Biochemist: Our target is a cyclophilin TM1367-like domain-containing protein from a Rhodospirillaceae bacterium. What is its site like?

Structural biologist: Its strands present a patch of aromatic and aliphatic side chains, bordered by loops with both polar and nonpolar residues. Every structure and outcome we discuss is expected from a computational model rather than measured, and real binding may differ.

Biochemist: The target sequence is: MSVVVISIDEVIIRVQTLDTRTAMSIMAACPIESTAIKWGEEIYFSTLVLVPREEDSKSIVERGEVAYWPEGKAIAIGFGPTPISREGEIRLASPCNIWGHALDDVGALGAGENGDRVVVQLMTLEHGM

The starting minibinder is: NEEEEEEEFEGMSAEQRANMFEIKLYKLIALIRLIENGDEEFDEDIMKVIRKLMKELIRLFRQ

Structure prediction before any mutation:
């Protein structure tokens, strides 16, 4: 398990990675720079990471799950209703691979806007901080 | 400031607009597949989402 930090302009979301191929591929691609796109209460952004859809991919996610969308080669974070959500669900447009869980409140992503600068990087840990 | 369609994309480089166009096009394709697969009903609610996305794509293409 590792921690990846996603910065979207001034918003910082720490992500605890799962033991998946997708998580390993994303960590190996860090640092990633991208540009945020908003779709209802979802932020997503393209990467150069190419990973096929995993068997346990899903389109209705739990709050705090951090996803990878194979068709868009994008990291996606749903933090509330999207334009296709029903009855309080967080619904992405396609099944996505879940690769991590947010350690911070993803509701902060509500401040995100189209065009915000994205940086994804491995967390550097120093003891005694 | 006011969220006008052209203002939303102002200041983006041609490369940024092309990347955004491509990924939004994949989003549109995903929505169409939801209807094809029966995961979404073909109704006015989904069509509002599709029309908004199509309008965004057209603006990105024109820039």
């Amino acid at each position: 398990m590792s921690v990846v930090v996603i910065s979207i302009d001034e918003v910082i979301i720490r992500v605890q990675t799962l033991d998946t191929r997708t998580a390993m591929s994303i960590m190996a691609a860090c640092p990633i720079e991208s540009t945020a796109i908003k779709w209802g209460e979802e932020i997503y952004f393209s990467t150069l990471v190419l990973v096929p859809r995993e068997e346990d991919s899903k389109s209705i996610v739990e709050r705090g799950e951090v996803a990878y969308w194979p068709e868009g080669k994008a990291i996606a974070i749903g933090f509330g209703p999207t334009p296709i959500s029903r009855e309080g669900e967080i619904r992405l447009a396609s099944p996505c691979n879940i690769w991590g869980h947010a350690l911070d409140d993803v509701g902060a992503l509500g401040a995100g806007e189209n065009g915000d600068r994205v940086v994804v990087q491995l967390m550097t840990l120093e003891h005694g901080m | 400031n006011e969220e006008e369609e052209e203002e939303e994309f102002e200041g983006m480089s041609a490369e940024q607009r092309a990347n955004m166009f491509e990924i939004k096009l994949y989003k549109l394709i995903a929505l169409i597949r939801l209807i094809e697969n029966g995961d979404e009903e073909f109704d006015e609610d989904i069509m509002k989402v599709i029309r908004k996305l199509m309008k965004e794509l057209i603006r990105l293409f024109r820039q």

Each mutant is compared with the parent sequence, the best design so far. What happens with the binder swaps E8D, K24E, K27E and A30G?

Structural biologist: They are computed to be strongly unfavorable, and the binder cannot be placed reliably. In the parent sequence, binder Lys27 on helix 2 lies against target Trp39, Tyr44 and Trp69 and forms a salt bridge with Glu42. Reversing its charge probably hurts, and glycine may loosen the helix, but the effects are not separated.

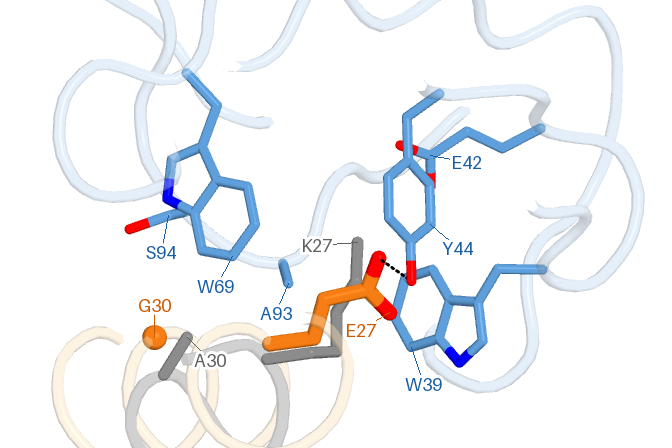
K27E and A30G near target Trp39, Glu42, Tyr44 and Trp69, with old side chains gray, new ones orange and target residues blue. Each close-up shows one of several predicted models, with close polar atoms joined by dashes; a bond that most other predictions lack is treated as absent in the text.

Biochemist: What about V49W, on helix 3?

Structural biologist: That swap is computed to be unfavorable. Valine touches target Pro83, while tryptophan also reaches Trp39. Nearby contacts shift, with binder Leu31 losing target Ile84, so the big ring may disturb more useful packing than it adds.

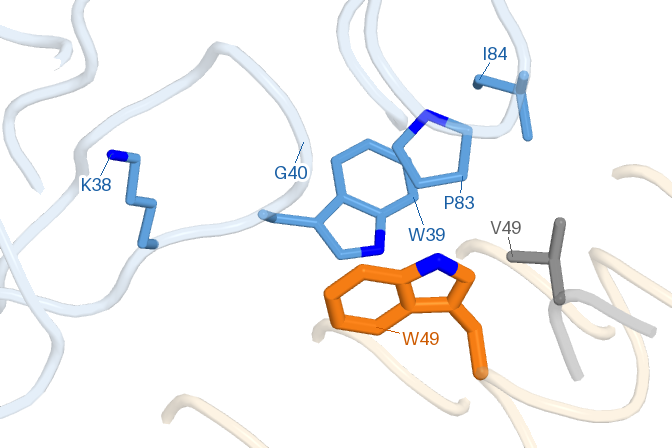
V49W beside target Trp39, Pro83 and Ile84.

Biochemist: And E40F, in the loop after helix 2?

Structural biologist: It is computed to be favorable and joins the parent sequence. Glutamate forms a salt bridge with target Arg86, whereas phenylalanine rests against Ile84, Arg86 and Arg91. Arginine offers a ring both a hydrocarbon stem and a flat face, and covering those may be worth more than an exposed charge pair.

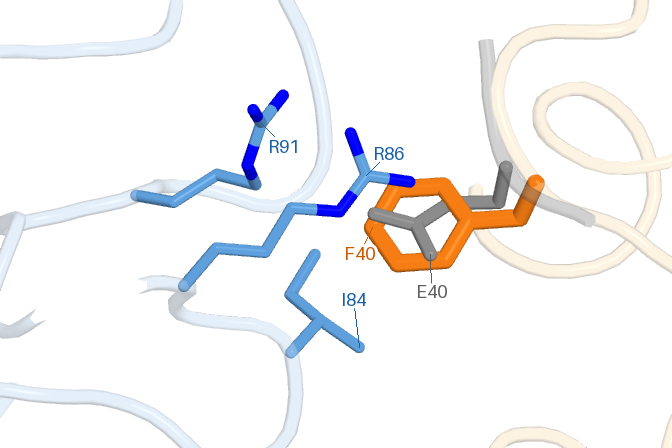
E40F among target Ile84, Arg86 and Arg91.

Biochemist: How does M20H fare, on helix 2?

Structural biologist: It is computed to be neutral, so methionine stays. Both side chains touch target Ile37, and histidine adds a hydrogen bond to Thr35. Binder Asn19 gains one to target Ser46, but binder Glu8 loses its bond to target Asn114, so the changes may cancel.

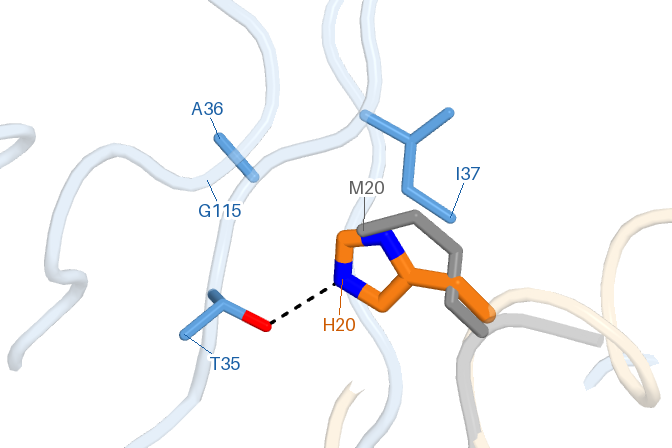
M20H near target Thr35 and Ile37.

Biochemist: What does K27E do alone?

Structural biologist: The computed effect is unfavorable. Glutamate hydrogen-bonds to target Trp39 and Tyr44, but gives up lysine's packing against Tyr44 and Trp69 and its salt bridge to Glu42. A shorter, negative side chain seems poorly suited to an aromatic patch with an acid beside it.

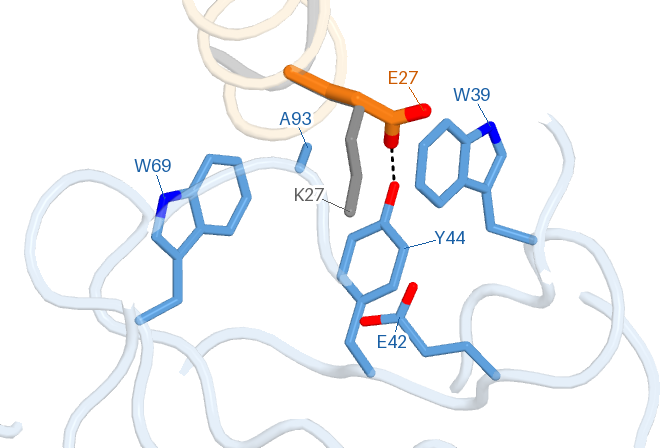
K27E with target Trp39, Glu42, Tyr44 and Trp69.

Biochemist: Suppose F9A, G11K, N19Y and F40E come together.

Structural biologist: That mutant is computed to be about even and is not kept. Binder positions 9 and 11 make no lasting contact either way. Tyrosine at 19 lies against target Thr35, Ile37 and Ser46, hydrogen-bonding to Ser34 and to the backbone of Thr35 and Ser46. This may offset the return of binder position 40 from ring packing to its old salt bridge.

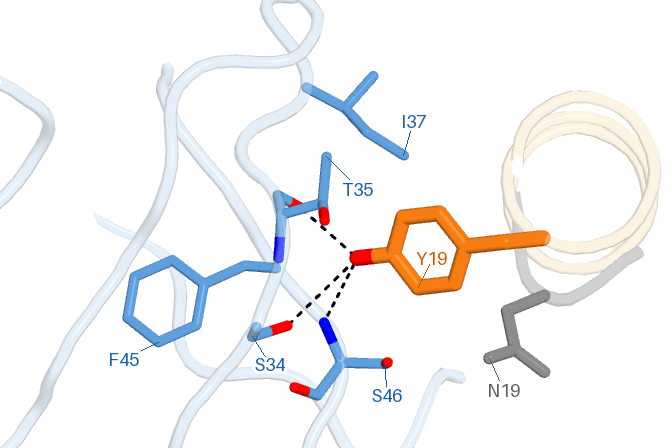
N19Y beside target Ser34, Thr35, Ile37 and Ser46.

Biochemist: And Q16K, early in helix 2?

Structural biologist: Essentially no change is computed, and glutamine remains. Lysine settles against target Thr35, which glutamine only grazes, and binder Asn19 bonds to target Ser46. These additions apparently count for little.

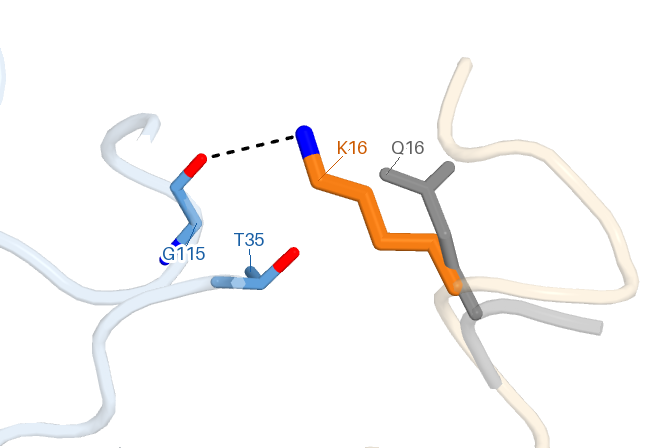
Q16K near target Thr35 and Gly115.

Biochemist: What comes of E7R, M20H, I23Q and K27M?

Structural biologist: The combination is computed to be favorable, and all four enter the parent sequence. Binder Met27 loses the salt bridge but keeps target Trp39, Tyr44 and Trp69 and adds Ala93, as might suit a flexible, nonpolar chain. Binder Gln23 trades isoleucine's contacts with target Tyr44 and Trp69 for Ile37 and Gly72, hydrogen-bonding to the Gly72 backbone.

Binder His20 keeps target Ile37 and bonds to Asn114, while binder Arg7 has no stable partner. No single swap can take the credit, and M20H alone is neutral in the earlier background.

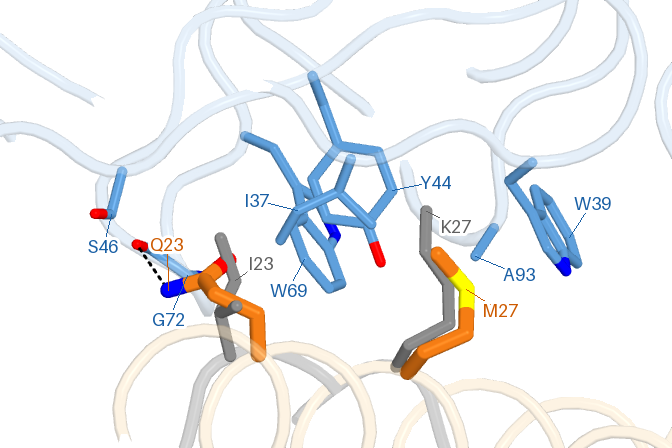
I23Q and K27M among target Ile37, Trp39, Tyr44, Trp69, Gly72 and Ala93.

Biochemist: From that parent sequence, what about E8K, K24L, A30E and R33D?

Structural biologist: These are computed to be unfavorable. Binder Lys8 touches target Asn114 without glutamate's hydrogen bond, and Asn114 also loses its bond to binder His20 and its contact with binder Met12. The new glutamate at 30 meets target Ser94, while binder positions 24 and 33 lose only faint contacts. The looser hold around target Asn114 is one plausible cause.

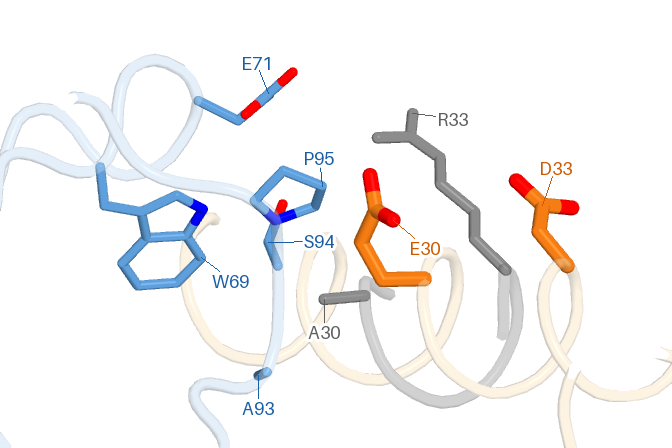
A30E and R33D near target Trp69, Glu71, Ala93 and Ser94.

Biochemist: How about Q23N, A30P, L31I and F40K?

Structural biologist: This set is computed to be very unfavorable, with no dependable bound structure to inspect. On chemical grounds, asparagine may be too short to reach the target's Gly72 backbone, and proline may disrupt helix 2. Lysine would also put a positive charge where phenylalanine meets target Arg86 and Arg91.

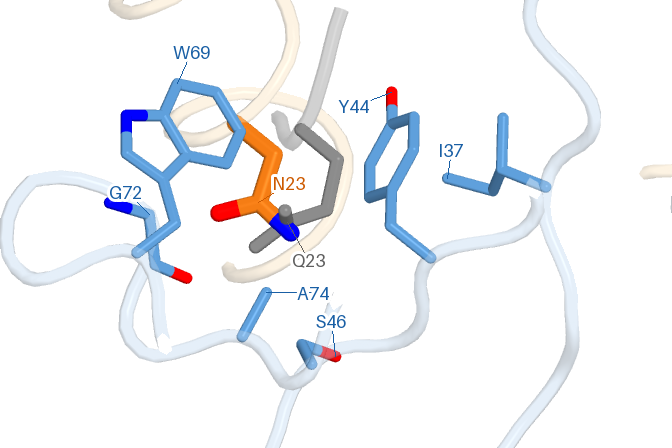
Q23N with target Ile37, Ser46 and Gly72.

Biochemist: And E8L, L31D, R33N and L34K?

Structural biologist: A large unfavorable effect is computed, and the binder's placement is uncertain. In the parent sequence, binder Leu31 sits against target Trp39 and Ile84, where an aspartate would probably be costly to bury. Leucine at binder position 8 also has no side-chain group that could hydrogen-bond to target Asn114. Either could contribute.

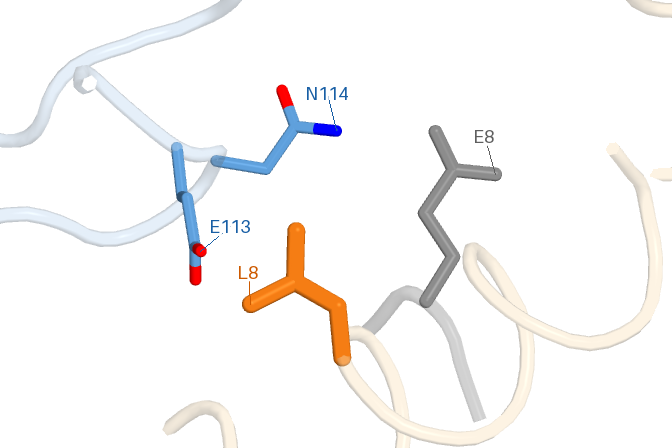
E8L laid onto the parent sequence's pose, near target Glu113 and Asn114.

Biochemist: What is the result for E8R, Y26A, M27I and F40N?

Structural biologist: They are computed to be unfavorable. Binder Tyr26 spans target Trp69, Glu71 and Gly72, but alanine retains only Trp69. Isoleucine at 27 loses target Ala93, and asparagine at 40 merely brushes target Arg86. Binder Arg8 finds a salt bridge with target Asp116, though the hydrogen bonds to Asn114 disappear. The surface lost with both aromatic rings may outweigh that gain.

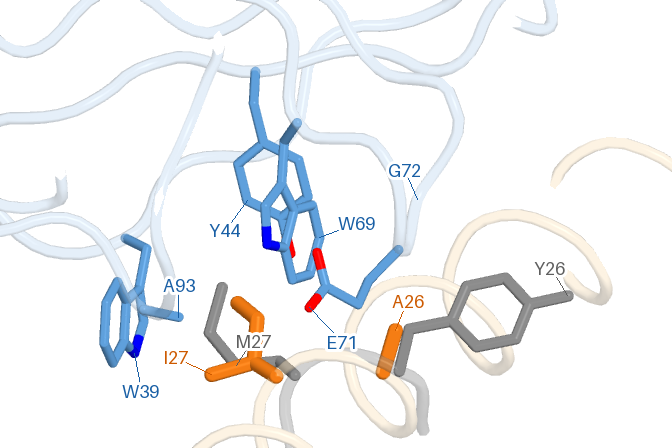
M27I and Y26A beside target Trp39, Tyr44, Trp69 and Glu71.

Biochemist: Consider M12Y, H20Y, Q23V and M27I.

Structural biologist: That mutant is computed to be markedly unfavorable. Binder Tyr12 touches target Gly115 instead of Asn114, binder Tyr20 keeps only target Ile37, and binder Val23 cannot hydrogen-bond to the target's Gly72 backbone. Isoleucine keeps methionine's partners here, but binder Leu31 loses target Trp39. Much nonpolar contact survives, suggesting that the lost polar anchors matter.

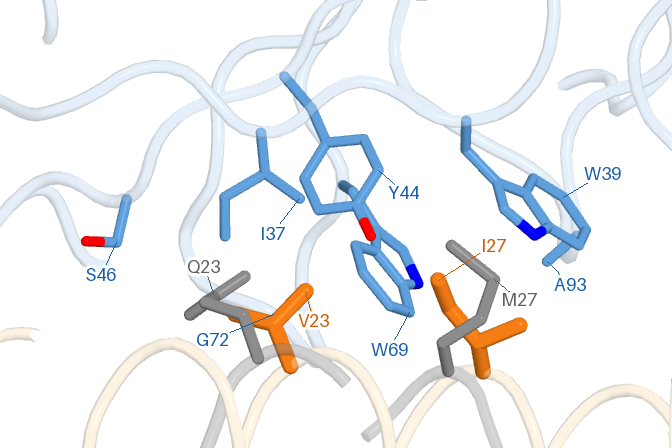
M27I and Q23V among target Ile37, Trp39, Tyr44, Trp69 and Gly72.

Biochemist: What about E8H, H20I, M27I and L34V?

Structural biologist: The computed outcome is strongly unfavorable. Binder His8 bonds to the backbone of target Asn114, but binder Ile20 loses that residue and keeps only target Ile37. Isoleucine at 27 lets go of target Ala93, and binder position 34 stays marginal. Three beta-branched residues could strain helix 2, though the contacts alone do not explain so large a drop.

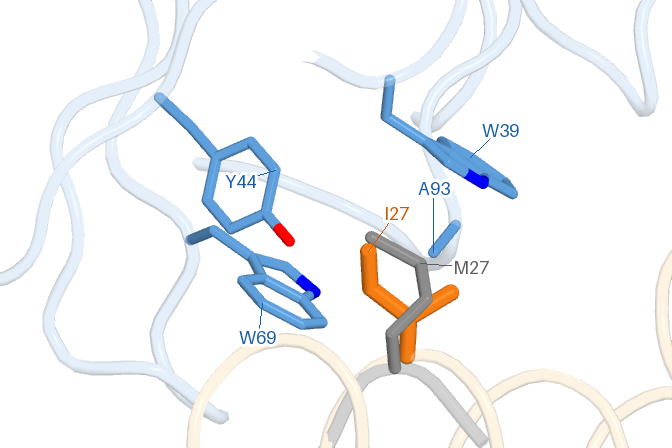
M27I with target Trp39, Tyr44, Trp69 and Ala93.

Biochemist: And F9Y, M12L, Y26A and L31K?

Structural biologist: Together they are computed to be highly unfavorable, leaving no trustworthy docked arrangement. Alanine removes the ring that covers target Trp69, Glu71 and Gly72, while lysine brings a charge to the position facing target Trp39 and Ile84. Those seem likelier causes than the conservative swaps at binder positions 9 and 12, near target Asn114.

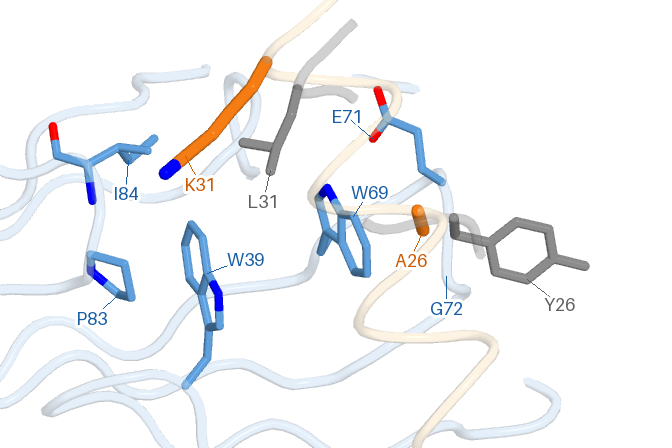
L31K and Y26A laid onto the parent sequence's pose, near target Trp39, Trp69, Glu71 and Ile84.

Biochemist: What does N1S do?

Structural biologist: It is computed to be neutral and is not adopted. Neither asparagine nor serine at the binder's amino terminus engages the target consistently.

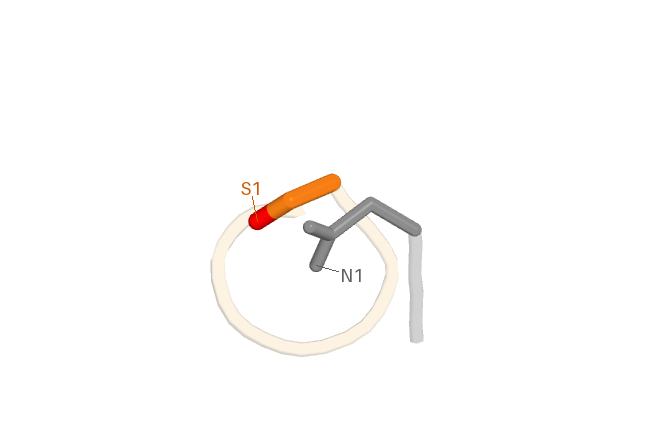
N1S, with no target residue close enough to draw.

Biochemist: How do Y26W, A30R, L31N and L34F fare?

Structural biologist: They are computed to be unfavorable by a wide margin, and the binding geometry is unresolved. Binder Ala30 and Leu34 only skim the target around Ala93, so enlarging both along with binder Tyr26 might crowd the interface. Asparagine also puts a polar group where leucine meets target Trp39 and Ile84.

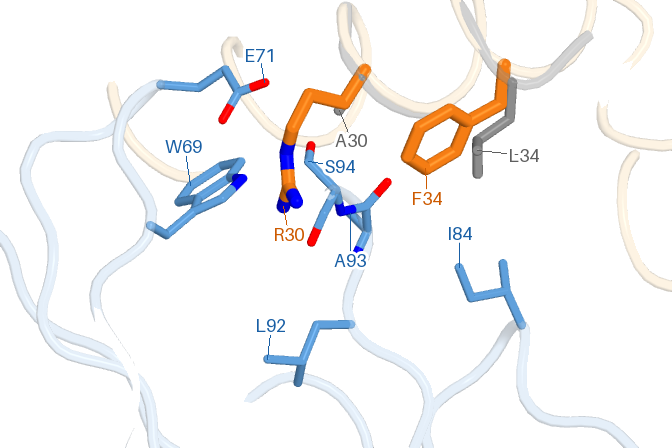
A30R and L34F laid onto the parent sequence's pose, near target Trp69, Ile84, Ala93 and Ser94.

Biochemist: And E8Q, Y26F, A30L and F40Y?

Structural biologist: This mutant is computed to be strongly unfavorable, which the contacts do not readily explain. Binder Gln8 and Phe26 keep their predecessors' partners. Binder Leu30 presses against target Trp69, Glu71, Ala93 and Ser94, and binder Tyr40 adds hydrogen bonds to target Arg91 and the Ile84 backbone. Binder Val49 does lose target Ile84. Perhaps leucine wedges the surfaces apart, but that is speculation.

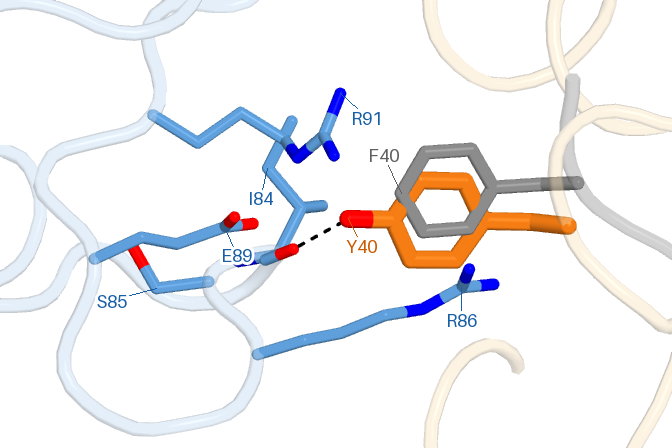
F40Y among target Ile84, Arg86 and Arg91.

Biochemist: Which design comes out best overall?

Structural biologist: The one carrying E7R, M20H, I23Q, K27M and E40F. It is computed to be favorable relative to the start, with a confidently predicted interface.

Its sequence is: NEEEEEREFEGMSAEQRANHFEQKLYMLIALIRLIENGDFEFDEDIMKVIRKLMKELIRLFRQ

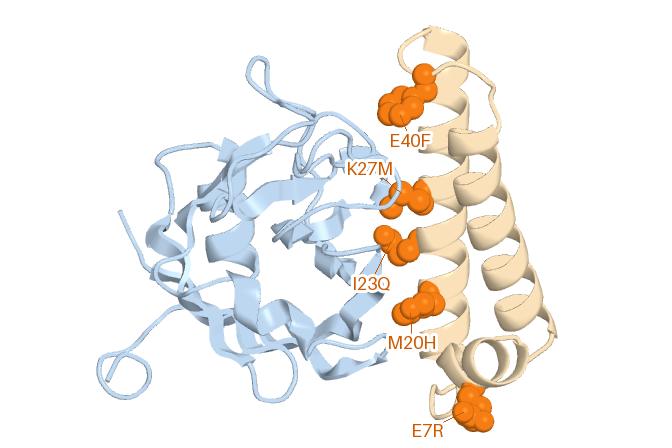
The whole final complex, with the target pale blue, the binder pale orange and side chains that differ from the start as orange spheres.

Biochemist: So what does this target want from a binder?

Structural biologist: The predictions favor a largely nonpolar helix face, with binder Tyr26, Met27 and Leu31 covering the target's Trp39, Tyr44 and Trp69 patch. They also favor phenylalanine at binder position 40, against target Ile84, Arg86 and Arg91, the only gain traced to a single swap. Alongside these, they appear to prefer hydrogen-bonding side chains: binder Glu8 and His20 for target Asn114, and binder Gln23 for the target's Gly72 backbone.

On the binder, they disfavor glutamate at 27 and tryptophan in place of Val49. Less certainly, because those swaps come in groups, they argue against polar or charged residues at 31, isoleucine at 27, removing the ring at 26 and replacing the small Ala30. Extra contacts alone do not ensure better predicted binding.